The target is DNA polymerase subunit beta from Alphaproteobacteria: MIDERNIQQIGTLLAEAIGPSRIILFGSFARGDAREESDLDLLVVEPAVENRVREITRLQQLLRPLRIPVDLLVCSVAEMEERRTYSSGAIYWALQEGRIIHDSLG

The starting design is a 76-residue minibinder: SEEDEELQEVLRLARRKLKRLARRYKEAKVFLRILDEVERLAREGKLSLEAAYNFYEYIMYYGYELEEEEEKEEEQ

In silico complex, binder last:
């Protein structure tokens, strides 16, 4: 059901709502072994994030009309740089193995 | 309050993810029972927003790990 066009559409919608950002696809869709029931897992990197939960909520509400099951993580650039050196956690693995679908951080 | 709304949303997102994982991976069902207890703590005012978010982030990682293990088994 979810295909590459849907993925790019989601990336575009998120980028328009955020501005400068990096959007990273990880999990089964990034590996190419997604199934019909797989969620679309995205890490959103923003220059600064004052409240992670409020931002996730805002972005989830933006995506709701698409009726696509998207799971989001949000971090700042500073957190991204810190997490690169950790050897565990979803953000670490998204950074190591994910596919960048949008990058306007510069 | 705003923080209470944010807490409930984080737990809803975690439950949504776990329900989908539990349909594919039987072992994920234990985390649905754990989430029931986490939600009870939240109703009792004993769960911080940070703790709820850390649980959600862990569930995202757990899902990644389950899919990774399935892929390795298929390659063998």
């Amino acid at each position: 059901m979810i295909d590459e066009r849907n993925i790019q559409q989601i990336g575009t919608l998120l980028a328009e709502a955020i501005g400068p950002s990096r959007i990273i696809l990880f999990g089964s869709f990034a590996r190419g072994d997604a199934r019909e029931e797989s969620d679309l897992d995205l890490l959103v990197v923003e220059p600064a994030v004052e409240n992670r939960v409020r931002e996730i909520t805002r972005l989830q509400q933006l995506l709701r009309p698409l009726r696509i099951p998207v799971d989001l993580l949000v971090c700042s650039v500073a957190e991204m740089e810190e997490r690169r050196t950790y050897s565990s956690g979803a953000i670490y693995w998204a950074l190591q193995e994910g596919r960048i679908i949008h990058d306007s951080l510069g | 309050s705003e923080e209470d709304e944010e807490l409930q949303e984080v737990l809803r997102l975690a439950r949504r993810k776990l329900k989908r994982l539990a349909r594919r991976y039987k072992e994920a069902k234990v985390f649905l029972r754990i989430l029931d207890e986490v939600e009870r703590l939240a109703r009792e005012g004993k769960l911080s927003l940070e703790a709820a978010y850390n649980f959600y982030e862990y569930i995202m990682y757990y899902g990644y790990e389950l899919e990774e293990e399935e892929e390795k088994e298929e390659e063998q």

Binder helices 1 and 3 lie across a site that includes the target's V53–Q60 helical face, its V70–V74 strand, a charged loop from R31 to D39, and a patch around W93 and E97. All structures here are computed, and every verdict on binding is a prediction from a modeled interface, not a measurement. Each round edits the best design so far, called the parent.

Round 1 is L49Q/E57D/E67D/E68Q. Binder L49 grazes target V53, E57 and E67 form salt bridges with target R83 and R31, and E68 sits near the similarly charged target E97. Built from the parent, this variant is predicted to be the weaker binder. Both glutamines make hydrogen bonds, but neither aspartate keeps its salt bridge, so their shorter reach may be responsible.

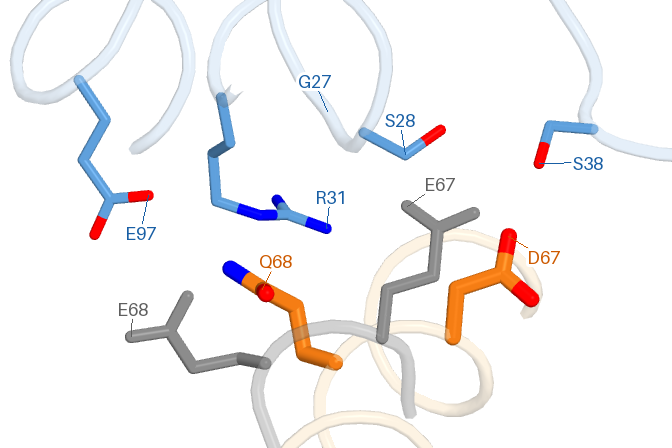
E67D/E68Q near target S28, R31 and E97, with old side chains gray, new ones orange and target residues blue. Dashes in these pictures mark polar contacts in a single prediction; some don't hold up in repeat predictions, and the text doesn't count them.

Round 2 is Y53D/E70W. Binder Y53 rests against target R52 and I56, while E70 pairs with target R35. The prediction reads as a loss for binding. D53 pairs with target R52 but leaves I56, and W70 finds no lasting partner. The added charge pairing apparently cannot repay the contacts surrendered.

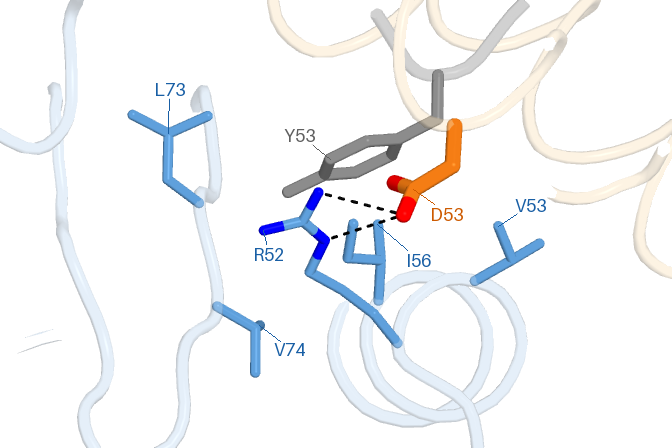
Y53D beside target R52, V53 and I56.

Round 3 is E68K/E74R, reversing two charges on helix 3. Binder E68 lies near target E97, and E74 pairs with target R35. Against the target, the variant shows a predicted gain in affinity and becomes the parent. K68 now forms a salt bridge with target E97, while R74 lies against target R35 despite their like charges. Turning repulsion into attraction at position 68 is the likelier benefit, though neither edit is tested alone.

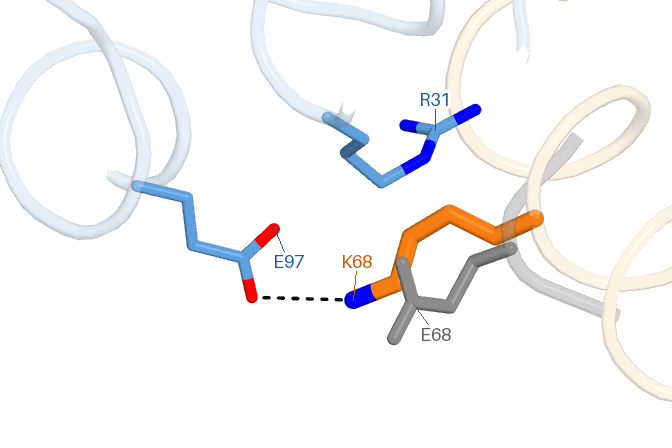
E68K with target R31 and E97.

Round 4 is R20M/L49W/Y56N/E67Y. Binder R20 pairs with target D39, L49 touches target V53, Y56 hydrogen-bonds to the backbone of target L72, and E67 engages target S28 and R31. The variant is expected to bind more weakly than its parent. M20 and Y67 offer packing in place of salt bridges, W49 still meets target V53, and N56 scarcely reaches the strand. The lost polar contacts are a plausible cause.

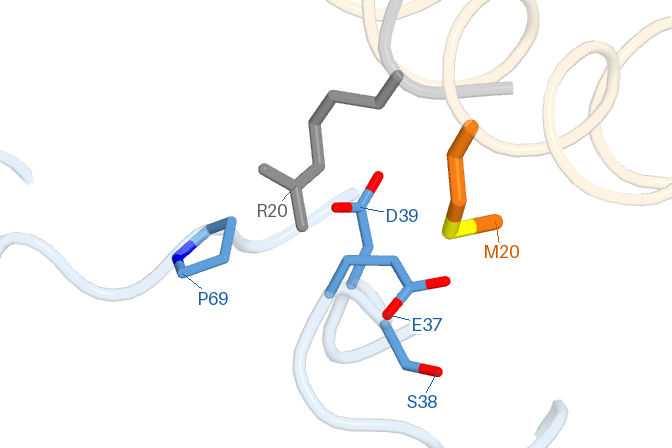
R20M among target E37, S38, D39 and P69.

Round 5 is L13Q/R16Y/E67R/E71D. Binder L13 touches target Q60, R16 engages target V70 and D71, and E67 and E71 pair with target R31 and R35. This amounts to a large predicted loss for binding. The binder cannot be placed reliably on the target, so there are no new contacts from which to explain it.

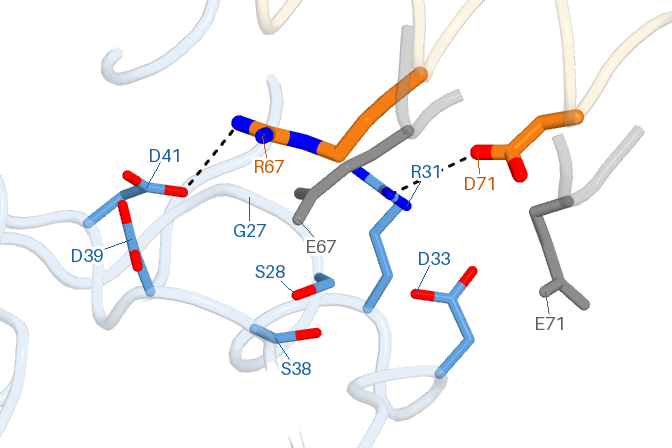
E67R/E71D with target S28, R31, D33 and D41.

Round 6 is E2A/E9D, early in helix 1. Binder E2 pairs with target R54, and E9 touches target T57. Computed affinity is essentially unchanged, and the parent stays. Both shorter side chains only brush the target, which suggests that the original contacts contribute little.

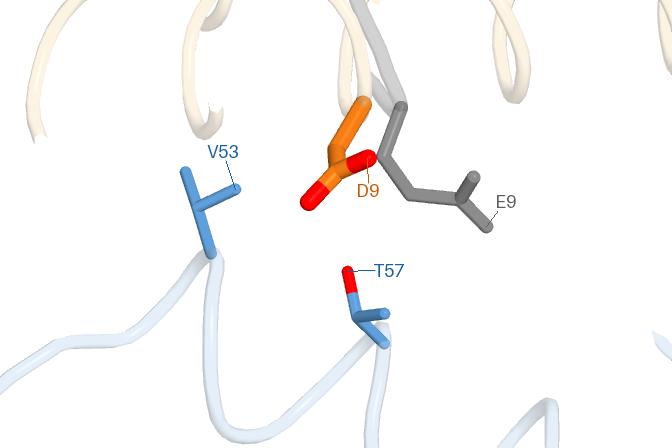
E9D beside target V53 and T57.

Round 7 is R24K/K68Y. Binder R24 rests on target E37, and K68 pairs with target E97. Relative to the parent, the variant is modeled as a much weaker binder. K24 still touches target E37 but lies near the positive R35, while Y68 leans on target R31. Losing the charge partner for target E97 probably contributes.

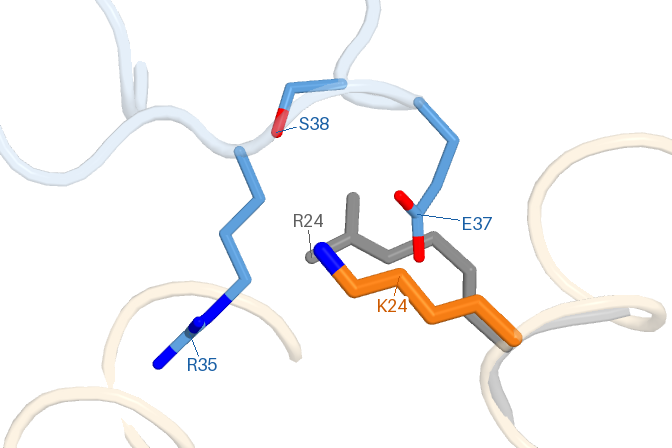
R24K near target R35, E37 and S38.

Round 8 is E57A/Y61F. Binder E57 touches target L73 and pairs with R83, while Y61 covers target G89, A90 and W93. The predicted result is a large loss for binding. F61 preserves the ring's packing, whereas A57 loses the salt bridge and most of its contact. Suspicion falls on position 57, although the missing tyrosine hydroxyl may also matter.

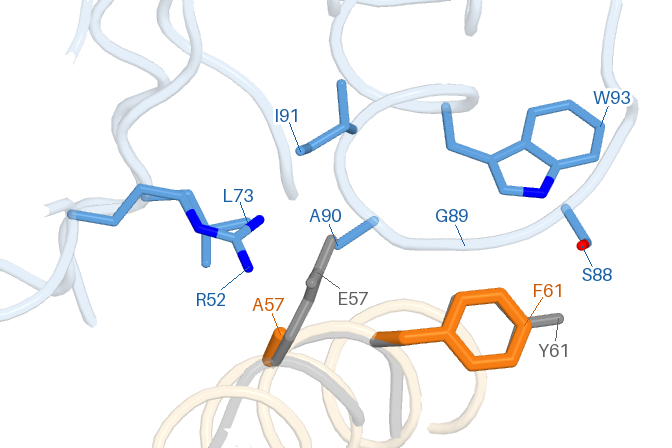
E57A/Y61F with target L73, G89, A90 and W93.

Round 9 is E2P/R74V. Binder E2 pairs with target R54, and R74 lies along target R35. The variant registers a loss in predicted affinity. Neither replacement holds a contact. Since alanine was tolerated at position 2, the likelier costs are the lost arginine packing or proline's constraint on the backbone.

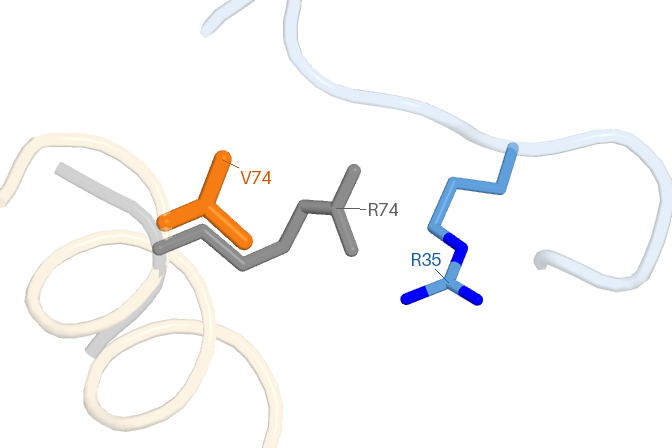
R74V beside target R35.

Round 10 is R20K/R74F. Binder R20 pairs with target D39 and touches P69, while R74 meets target R35. This variant is predicted to bind far more weakly than the parent. K20 keeps the salt bridge and bonds to the backbone of target E37 but leaves P69, and F74 has no stable partner. Charge alone at position 20 may be insufficient, or the damage may lie at position 74.

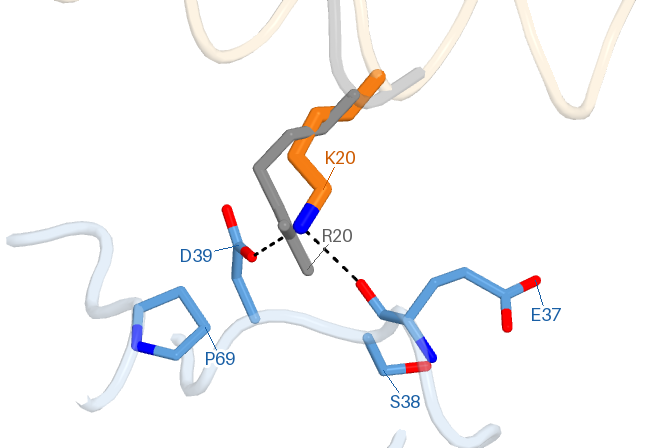
R20K with target E37, D39 and P69.

Round 11 is Y64R/E67S. Binder Y64 covers target F26, G27 and W93 and hydrogen-bonds to E97. Binder E67 engages target S28 and R31 but sits near the acidic D41. The pair is a predicted gain for binding and is carried forward. Binder R64 lies on target W93 and takes over from K68 as the partner of target E97, while S67 hydrogen-bonds to target R31 and D33. A small, neutral side chain may suit this mixed-charge loop by bonding without repulsion.

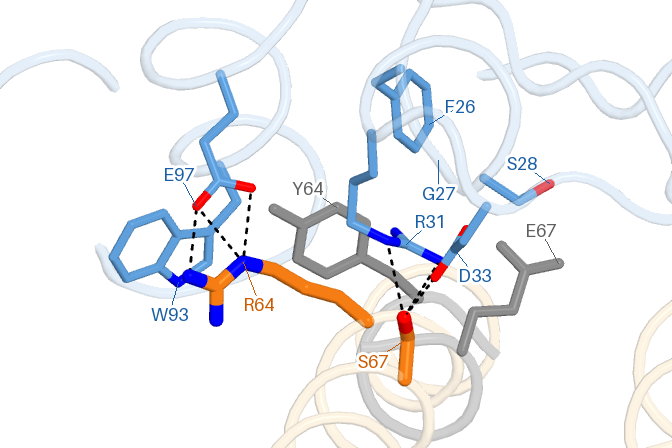
Y64R/E67S among target R31, D33, W93 and E97.

Round 12 is E5R/M60I/R64Y/E71A. Binder E5 and E71 have no persistent contacts, M60 touches target F26, D41, D71 and L73, and R64 pairs with target E97. Computed affinity rises, making this the new parent. R5 remains free, I60 rests on target D71 and L73, and A71 meets target D33. Y64 regains its former contacts, and K68 again pairs with target E97. Having both the ring and that salt bridge alongside S67 may explain the gain, but no edit is isolated.

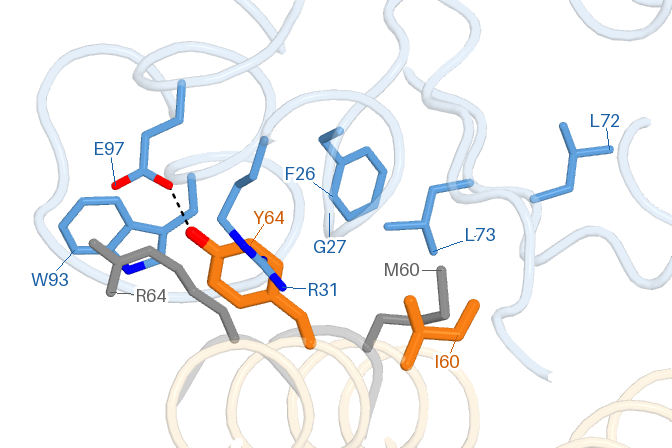
M60I/R64Y with target F26, L73, W93 and E97.

Round 13 is L13Y/R20A. Binder L13 touches target Q60, and R20 engages target E37, D39 and P69. The resulting variant is expected to be the weaker binder. Y13 adds contact with target I56, but A20 hardly reaches target D39. The extra packing seems not to replace the arginine's salt bridge and hydrogen bond.

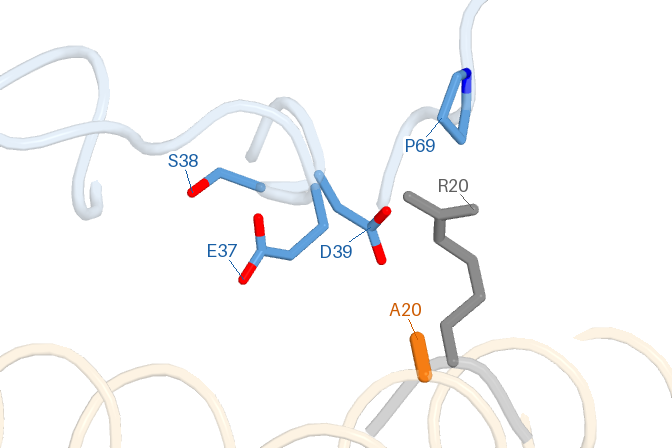
R20A near target E37, D39 and P69.

Round 14 is L7I/Y53L. Binder L7 makes no regular target contact, while Y53 lies against target R52, V53 and I56. The edits appear neutral for predicted binding and are not kept. I7 stays out of the interface, and L53 retains target R52 and V53. Given the aspartate in round 2, position 53 may need hydrophobic bulk more than a ring.

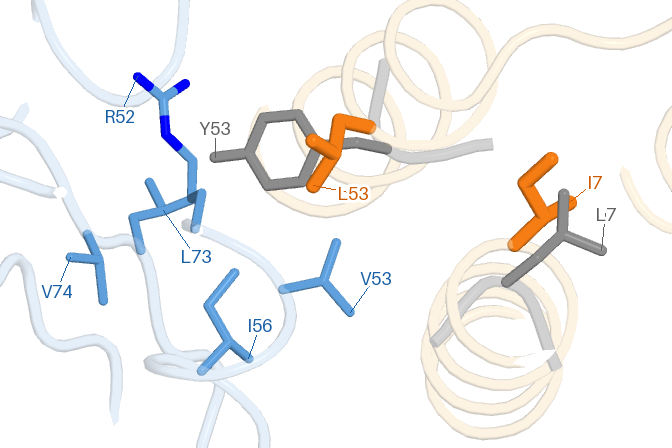
L7I/Y53L with target R52, V53 and I56.

Round 15 is L49F/E65F. Binder L49 touches target V53, and E65 skims target W93. Modeled affinity is about the same, so the parent stands. F49 meets the same valine and F65 finds no firm contact, so the added rings probably bury little more of the target.

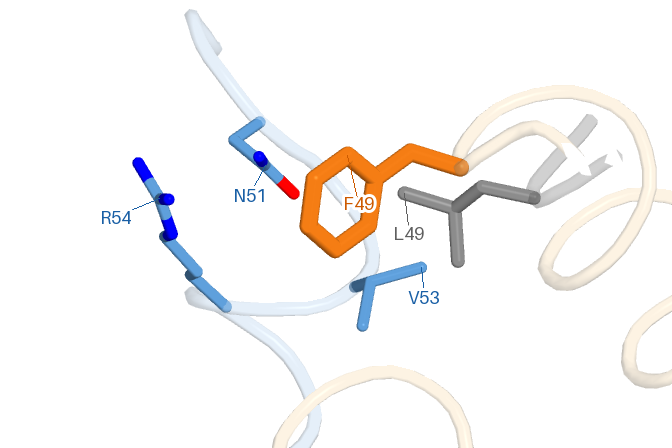
L49F beside target N51, V53 and R54.

Round 16 is Y56H/E57M. Binder Y56 bonds to the backbone of target L72, and E57 engages target L73 and R83. Compared with its parent, the variant is predicted to bind more weakly. H56 loses the strand, while M57 touches target L73 and I91 but cannot form a salt bridge. Nonpolar contact appears a poor substitute for these two polar links.

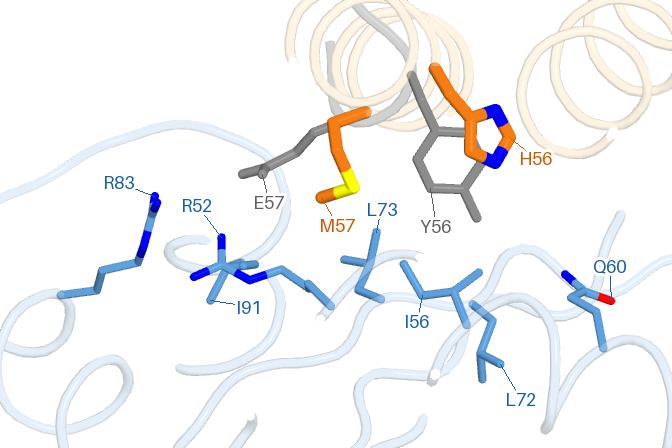
Y56H/E57M with target L72, L73, R83 and I91.

Round 17 is E6P/R20E. Binder E6 engages target N51 and R54, and R20 holds target E37, D39 and P69. The prediction is a large loss for binding. P6 merely touches target R54, and E20 places a negative charge beside target D39. Repulsion is a likely cause, perhaps compounded by proline disturbing helix 1.

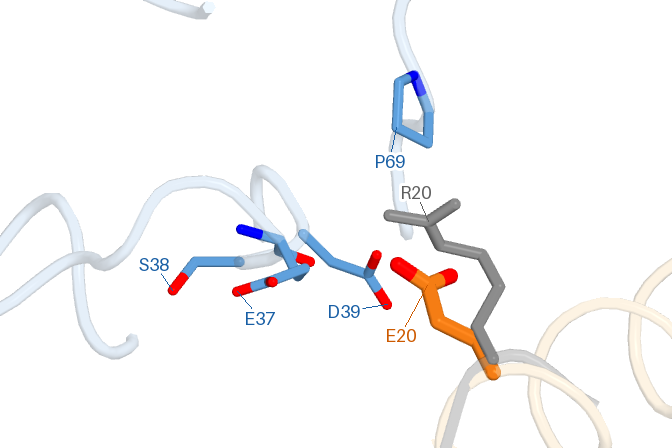
R20E near target E37, D39 and P69.

The best design overall comes from round 12 and carries E5R/M60I/E67S/E68K/E71A/E74R relative to the start. Its interface is modeled with confidence, and its predicted binding is far better than the starting design's.

Its sequence is: SEEDRELQEVLRLARRKLKRLARRYKEAKVFLRILDEVERLAREGKLSLEAAYNFYEYIIYYGYELSKEEAKEREQ

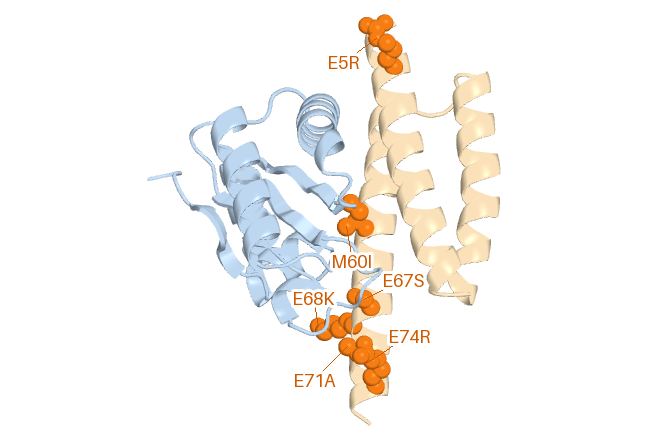
The final complex, with the target pale blue, the binder pale orange and side chains that differ from the start as orange spheres.

The predictions favor a binder that answers the target's charges with side chains of sufficient reach: arginine at 20 for target D39, glutamate at 57 for target R83, and a positive partner for target E97, here lysine at 68. They also favor tyrosine at 56 for the backbone of target L72, and aromatic rings at 61 and 64 over target G89, A90, F26 and W93. The best design places isoleucine at 60 against target L73, a small polar serine at 67 by target R31, and arginine at 74 along target R35. Because the edits come in groups, these assignments remain inferences.

Binder positions 49 and 53 tolerate some hydrophobic exchanges, and positions 2 and 9 accept shorter side chains. The predictions argue against replacing binder R20, especially with an acid, shortening or neutralizing E57, giving up Y56, trading K68 or R74 for uncharged residues, and putting proline in helix 1.